The target was a DNA-binding MarR family transcriptional regulator from Actinomycetes.

Target sequence: MDLAYELHDLVRTLDRAAERMLRPEGLSYSRYVALVIVCEHPGLTGRDLARGLGVSEPAASGLIKALLRDDLIENSAGPGDGNMRRLHATVAGHDKQQQCAELLGDSLDRNARAIGVDPAQLALTIRTLHDEVRIVRTDISEEPS

Starting minibinder: SRKAELYRLASEALNYIFDGGREPDLRLAGTPDRREARRLLNQAVREHADEPDAEEIVRRLARELFERARRR

Structure prediction before any mutation:
Amino acid sequence: MDLAYELHDLVRTLDRAAERMLRPEGLSYSRYVALVIVCEHPGLTGRDLARGLGVSEPAASGLIKALLRDDLIENSAGPGDGNMRRLHATVAGHDKQQQCAELLGDSLDRNARAIGVDPAQLALTIRTLHDEVRIVRTDISEEPS
Amino acid sequence: SRKAELYRLASEALNYIFDGGREPDLRLAGTPDRREARRLLNQAVREHADEPDAEEIVRRLARELFERARRR
Repeated sequence: MDLAYELHDLVRTLDRAAERMLRPEGLSYSRYVALVIVCEHPGLTGRDLARGLGVSEPAASGLIKALLRDDLIENSAGPGDGNMRRLHATVAGHDKQQQCAELLGDSLDRNARAIGVDPAQLALTIRTLHDEVRIVRTDISEEPS
Repeated sequence: SRKAELYRLASEALNYIFDGGREPDLRLAGTPDRREARRLLNQAVREHADEPDAEEIVRRLARELFERARRR
């Protein structure tokens, strides 16, 4: 049993389940995640969003266009920003994000409890491992090659 | 609109409390702690948007929610 394989496979399963749950709201999972980031961090550029999503700038641009079309976000420049466009969620965008979050709920926590696993402790263990991996990768990146 | 501005304010206030003015880690967006805190803040925005001290109410609630999270 391989830890990396099992984690990746679980994530794929979770993403597909989220996609099915979000279909009635007309929102793909990737668009939902983008909307969450814009809701939580007003004023991001498209480049910032791509970095947060871990996708290319063209992929983020496609998500941005979809969210703009649906009036869930707006793209504006302030008087002193020149041509730089910054992303903000609309009232509809905040409402949609909240509706989708409620649909997604906490079903993974319930699944964990059903097999006798404390979801809070598991999440802490995963976060701790994630931080360890991030530290190791930072050290590798800073070494001369 | 006024409500859109208050939603932005709620997000900015929460980010300042959670991130402390540091560059935000966008990977943490939508985590359970942030999602629940934002749910409550957004409810307060909807309830108080027409009140003259709505901004102060939202900022105070954000601080209170952060203090609750720190007690763990």

Binding was never measured, and every structure and outcome here is a computed prediction.

Variant 1 changed Leu26 to Trp in the loop after the binder's first helix, and predicted affinity fell. The leucine had nestled among target Ile37, His41, Leu44, Asp48 and Gly52. The larger indole reached target Arg51 but left Ile37 and Gly52, and the first helix lost some packing against target Glu40 and Pro42. In this version of the loop, the ring may have fitted only at the expense of other contacts. Leu26 stayed.

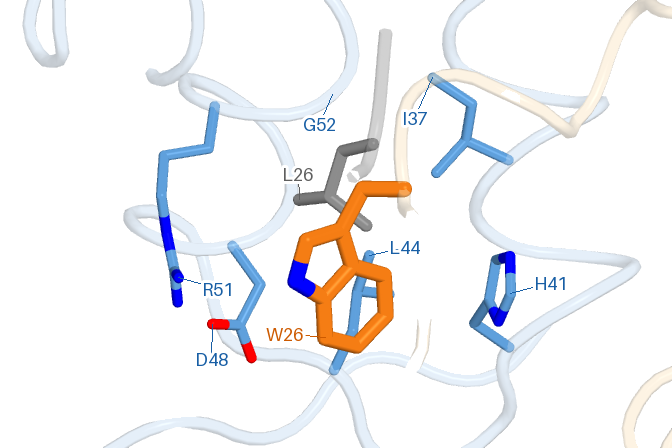
Leu26 to Trp beside target Ile37, His41, Leu44, Asp48, Arg51 and Gly52, with the old side chain gray, the new one orange and the target's residues blue. Each close-up shows one of several predicted models, with close polar atoms joined by dashes; a bond that most other predictions lack is treated as absent in the text.

Variant 2 combined Arg34 to Ser and Arg38 to Leu in the second helix, and was strongly disfavored by the calculation. Arg34 had formed a salt bridge with target Glu40, while Arg38 had rested on target Cys39 and Glu40 and hydrogen-bonded to Gln97. The variant could not be placed reliably on the target and was dropped. Removing both positive charges beside Glu40 was a plausible cause.

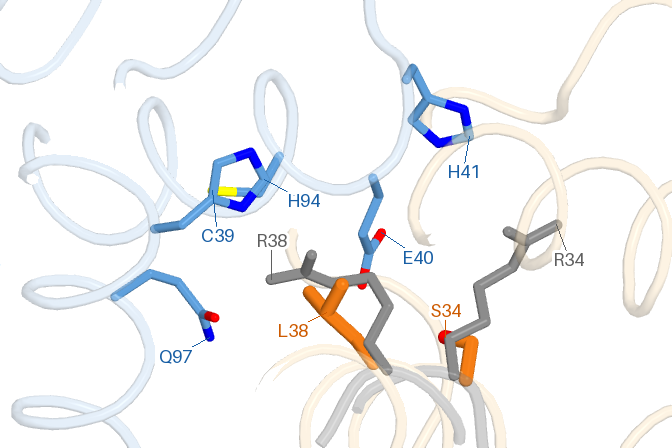
Arg34 to Ser and Arg38 to Leu, with target Cys39, Glu40 and Gln97.

Variant 3, with Ala4 to Ile, Asp25 to Phe and Arg27 to Glu, underperformed badly in silico. Ala4, in the first helix, had only grazed target Val91. In the loop, Asp25 had no lasting partner, and Arg27 lay near the similarly charged target Arg134. Reversing that charge might have been expected to relieve repulsion, yet no dependable complex emerged. The old contacts did not explain the loss.

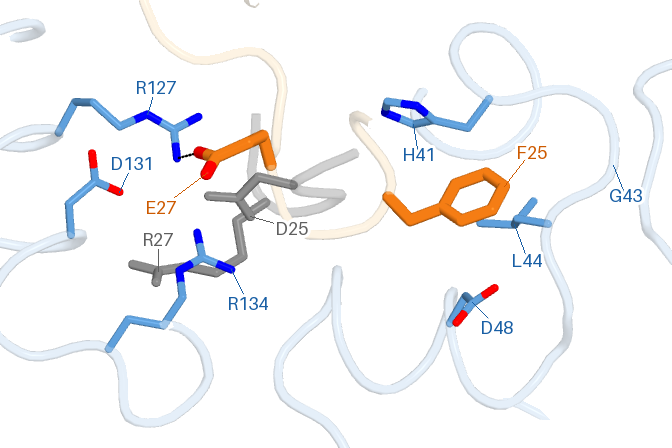
Asp25 to Phe and Arg27 to Glu, with target His41, Asp48, Arg127 and Arg134.

Variant 4, Ser11 to Tyr in the first helix, was predicted to be very harmful. The serine had hydrogen-bonded to the backbone of target Cys39 and fitted against Glu40 and Pro42. With tyrosine there, the binder had no convincing position, suggesting too little room for a ring so near the target's main chain.

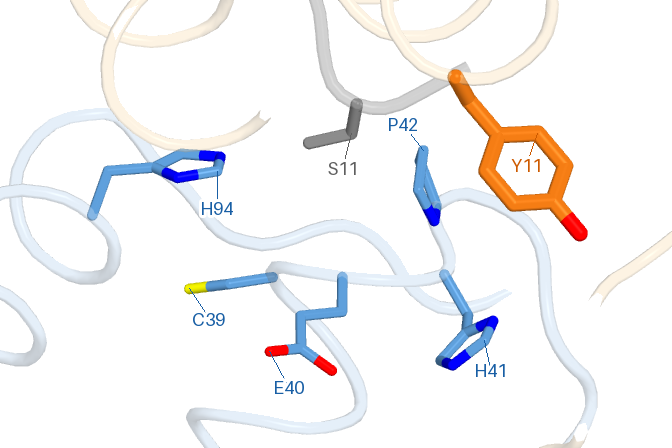
Ser11 to Tyr, with target Cys39, Glu40 and Pro42.

Variant 5 carried Arg27 to Glu, Arg35 to Met and Arg46 to Leu, and predicted affinity fell sharply. Arg27 had been close to target Arg134. In the second helix, Arg35 had made no consistent contact and Arg46 had only brushed target Asp95 and Gln98. These sparse contacts did not account for the failure to model a reliable complex. The starting sequence remained the best design so far.

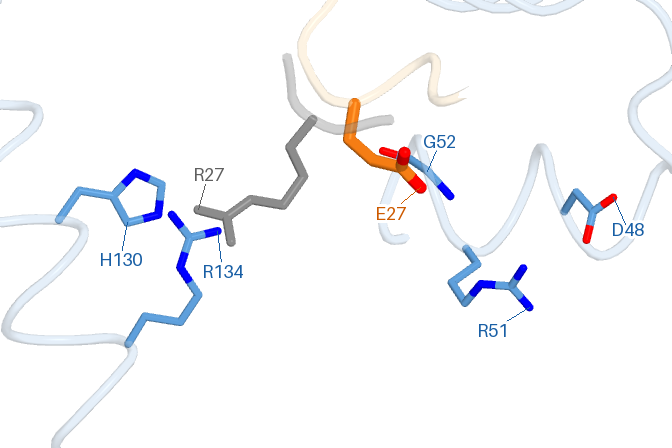
Arg27 to Glu near target Asp48, Arg51 and Arg134, with the variant superimposed on the earlier design's pose.

Variant 6 changed Leu28 to Pro in the loop and was favored by the calculation. Leucine had scarcely reached target Glu40, whereas proline lay on a hydrophobic helical patch formed by target Val33, Val36 and Ile37. Binder Asp25 also gained a salt bridge to target Arg127, although Asn15 lost its hydrogen bond to target His41 and Leu26 left target Ile37 and Leu44. Proline restricts the backbone and may have held the loop in a shape suited to this patch. It was carried forward.

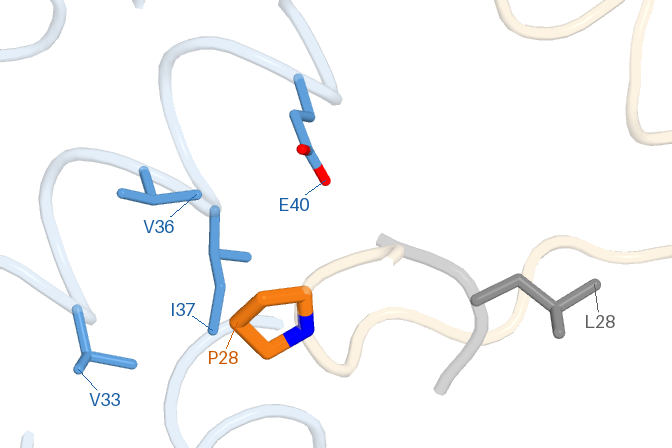
Leu28 to Pro beside target Val33, Val36, Ile37 and Glu40, with the old binder superimposed on the new pose.

Variant 7 added Leu26 to Trp, Ala29 to Tyr and Arg60 to Glu, and outperformed the best design so far in silico. Trp26 kept the leucine's contacts with target His41 and Asp48 and added Leu44 and Arg51. Where Ala29 had only skimmed target Glu40, Tyr29 hydrogen-bonded to it through its own backbone and leaned on target Val36. Position 60, in the third helix, had no stable target contact before or after. Since Trp26 alone had been disfavored earlier, it may have depended on Pro28, or the accompanying mutations may have supplied the gain. All three were kept.

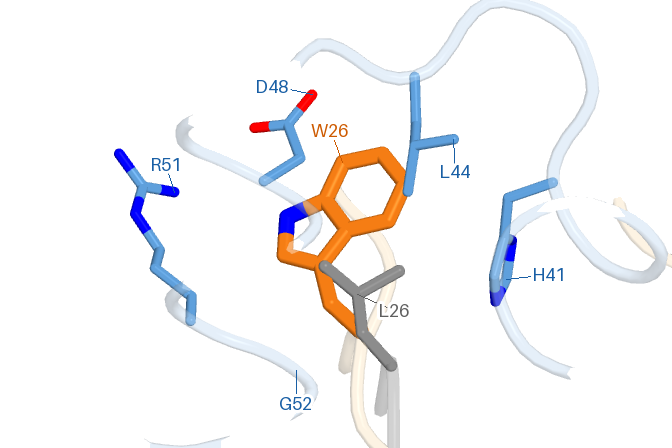
Leu26 to Trp, with target His41, Leu44, Asp48 and Arg51.

In variant 8, Arg46 to Leu, predicted affinity fell steeply. By this stage the arginine both packed against target Gln98 and hydrogen-bonded to it, while the shorter, nonpolar leucine hardly reached it. Target Glu40 also lost its backbone hydrogen bond with binder Asn15 and its salt bridge with binder Arg38. The long polar side chain probably helped seat the second helix, and Arg46 was retained.

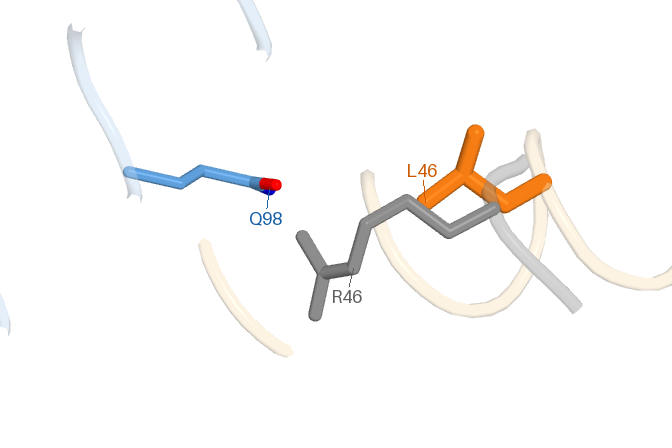
Arg46 to Leu, with target Gln98.

The calculation disfavored variant 9, Ser11 to Phe. The serine's contacts with target Cys39 and Pro42 gave way to a ring resting on His41, and the binder shifted. Its Lys3, Tyr7 and Arg8 came off target Val91, His94 and Pro42, respectively. As with tyrosine, bulk seemed to crowd the first helix, and the mutation was discarded.

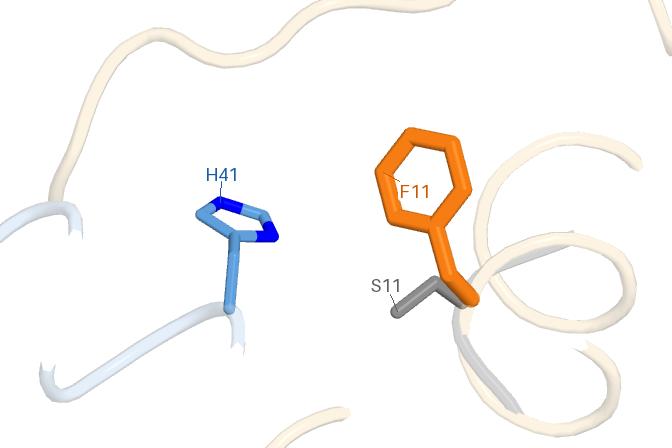
Ser11 to Phe beside target His41, with the old binder overlaid on the new pose.

Variant 10 brought together Tyr7 to Arg, Asn15 to Asp and Pro28 to Phe, and was predicted to be severely harmful. Tyr7 had lain against target His94 and hydrogen-bonded to Asp95, Asn15 had bonded to the backbone of target Glu40, and Pro28 had covered target Ile37. No trustworthy binding mode remained. Aspartate lacks asparagine's hydrogen-bond donor and phenylalanine lacks proline's rigidity, but no single mutation could be blamed.

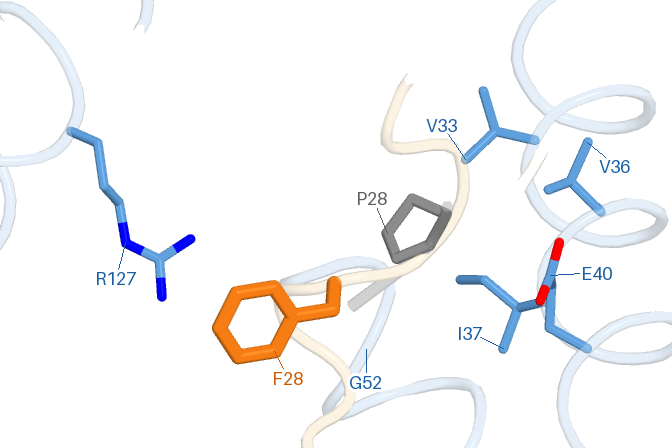
Pro28 to Phe, with target Val33, Val36, Ile37 and Glu40.

With Tyr7 to Thr, Pro28 to Phe and Arg46 to His, variant 11 underperformed by a wide margin in silico. The replaced residues had engaged target His94 and Asp95 from the first helix, Ile37 from the loop and Gln98 from the second helix. The binder's placement became uncertain, perhaps because separate parts of the interface were disturbed at once.

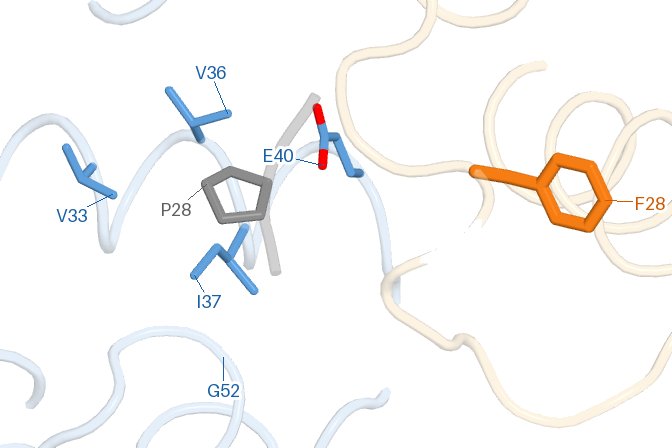
Pro28 to Phe near target Val33, Val36 and Ile37, with the variant overlaid on the earlier design's pose.

Variant 12 paired Ser11 to Tyr with Arg27 to Gln, and the calculation strongly disfavored it. The binder moved, and Tyr11 touched target Pro42 without the serine's bond to Cys39. Arg27 had by now been lying against target Gly52 and Arg127 and forming a salt bridge with Asp131, whereas Gln27 made only a backbone hydrogen bond to target His41. Tyr11 alone had been very harmful in the earlier prediction, so the glutamine's share was unclear. Variant 7 remained the best design so far.

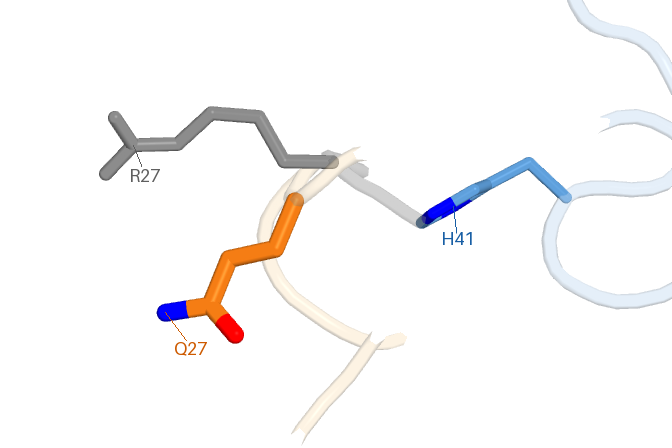
Arg27 to Gln beside target His41, with the old binder placed on the new pose.

Variant 13 changed Ser11 to Ala, and predicted affinity rose. Alanine stayed against target Pro42 while giving up the hydrogen bond to the Cys39 backbone. Together with the aromatic substitutions, this suggested that small size mattered more here than the hydroxyl. Alanine also favors helices and is easier to bury than serine, either of which may have contributed. Ala11 was adopted.

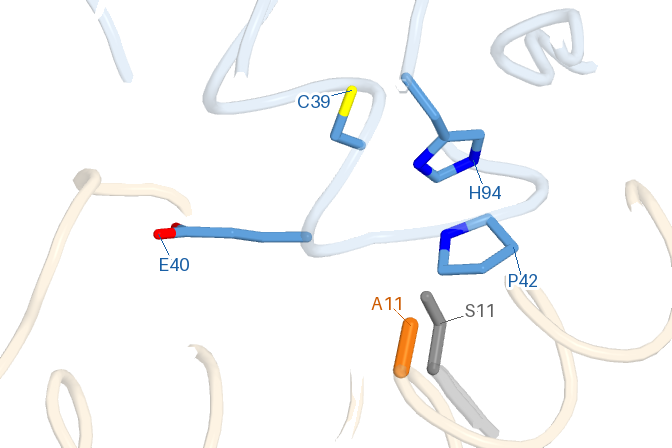
Ser11 to Ala, with target Cys39, Glu40 and Pro42.

Arg27 to Met and Arg34 to Met, in variant 14, produced a large fall in predicted affinity. Methionine could not reproduce the salt bridge from Arg27 to target Asp131, while Arg34 had been making only a glancing contact with target His41. No reliable arrangement was found. The salt bridge may have been worth the proximity to target Arg127 and Arg134, though the two mutations were not separated. Neither was kept.

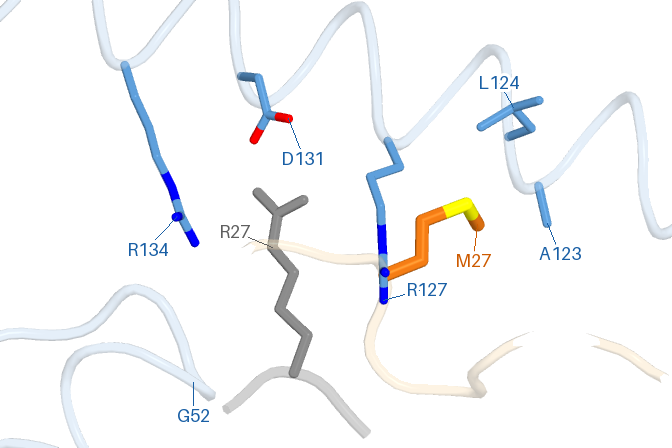
Arg27 to Met near target Arg127, Asp131 and Arg134, with the variant placed on the earlier design's pose.

Variant 15, Lys3 to Leu near the start of the first helix, was predicted to be harmless but no real help. Both side chains rested on target Val91, suggesting that lysine's hydrocarbon stem served as well as leucine. Elsewhere, binder Pro24 met target His41, and binder Glu23 approached the similarly charged target Asp48. Lys3 stayed.

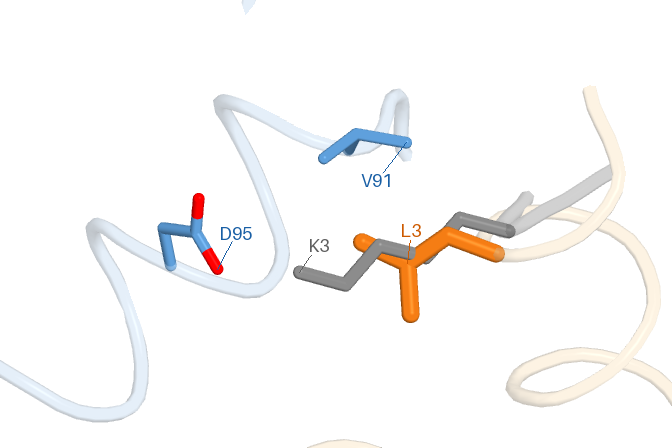
Lys3 to Leu, with target Val91 and Asp95.

Variant 16 combined Arg38 to Trp and Asn42 to Asp in the second helix and was predicted to be helpful. Trp38 still lay against target Glu40, without the arginine's salt bridge to it or hydrogen bond to Gln97. Asn42 had just grazed target Gln98, and Asp42 had no persistent contact. Binder Ala11 gained packing with target Glu40, as did Pro24 with target His41, while Glu23 drew near target Asp48. Closer packing may have outweighed the lost polar bonds, but neither mutation could be credited alone. Both were kept.

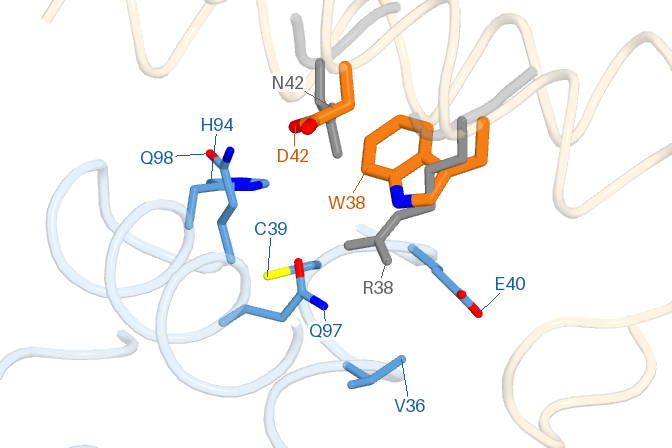
Arg38 to Trp and Asn42 to Asp, with target Glu40, Gln97 and Gln98.

Variant 16 was the best overall, with a confidently modelled interface and a predicted affinity far above that of the starting design. It carried Ser11 to Ala, Leu26 to Trp, Leu28 to Pro, Ala29 to Tyr, Arg38 to Trp, Asn42 to Asp and Arg60 to Glu.

Final sequence: SRKAELYRLAAEALNYIFDGGREPDWRPYGTPDRREAWRLLDQAVREHADEPDAEEIVRELARELFERARRR

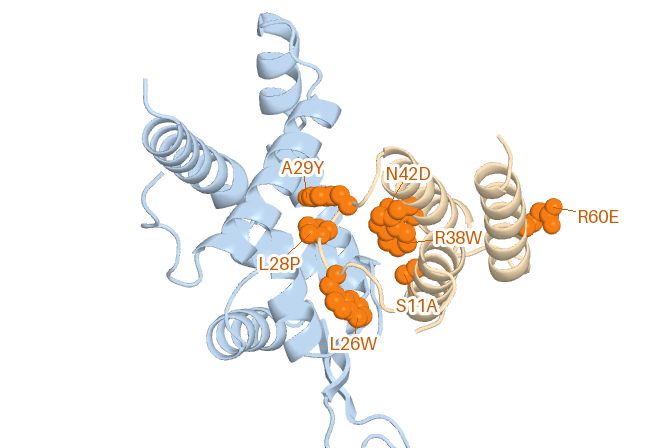
The whole final complex, with the target pale blue, the binder pale orange and side chains that differ from the start as orange spheres.

Taken together, the predictions favored a binder fitted closely around target Glu40, His41 and Pro42. On the first helix, this meant a small residue at position 11, preferably alanine. Beside it, aromatic Tyr7 met target His94, the amide of Asn15 bonded to target Glu40 and His41, and either lysine or leucine at position 3 covered target Val91. In the loop, proline was favored at position 28, against the hydrophobic patch around target Ile37, while Asp25 and Arg27 paired with target Arg127 and Asp131. Aromatic side chains at positions 26, 29 and 38 supplied packing, though each was favored only in combination with other mutations. On the second helix, long, polar Arg46 was preferred opposite target Gln98. The calculations argued against large rings at position 11 and leucine at position 46. Less directly, they argued against replacing Tyr7, Asn15, Arg27, Pro28 or Arg34, each of which was removed only in combined variants, all strongly disfavored.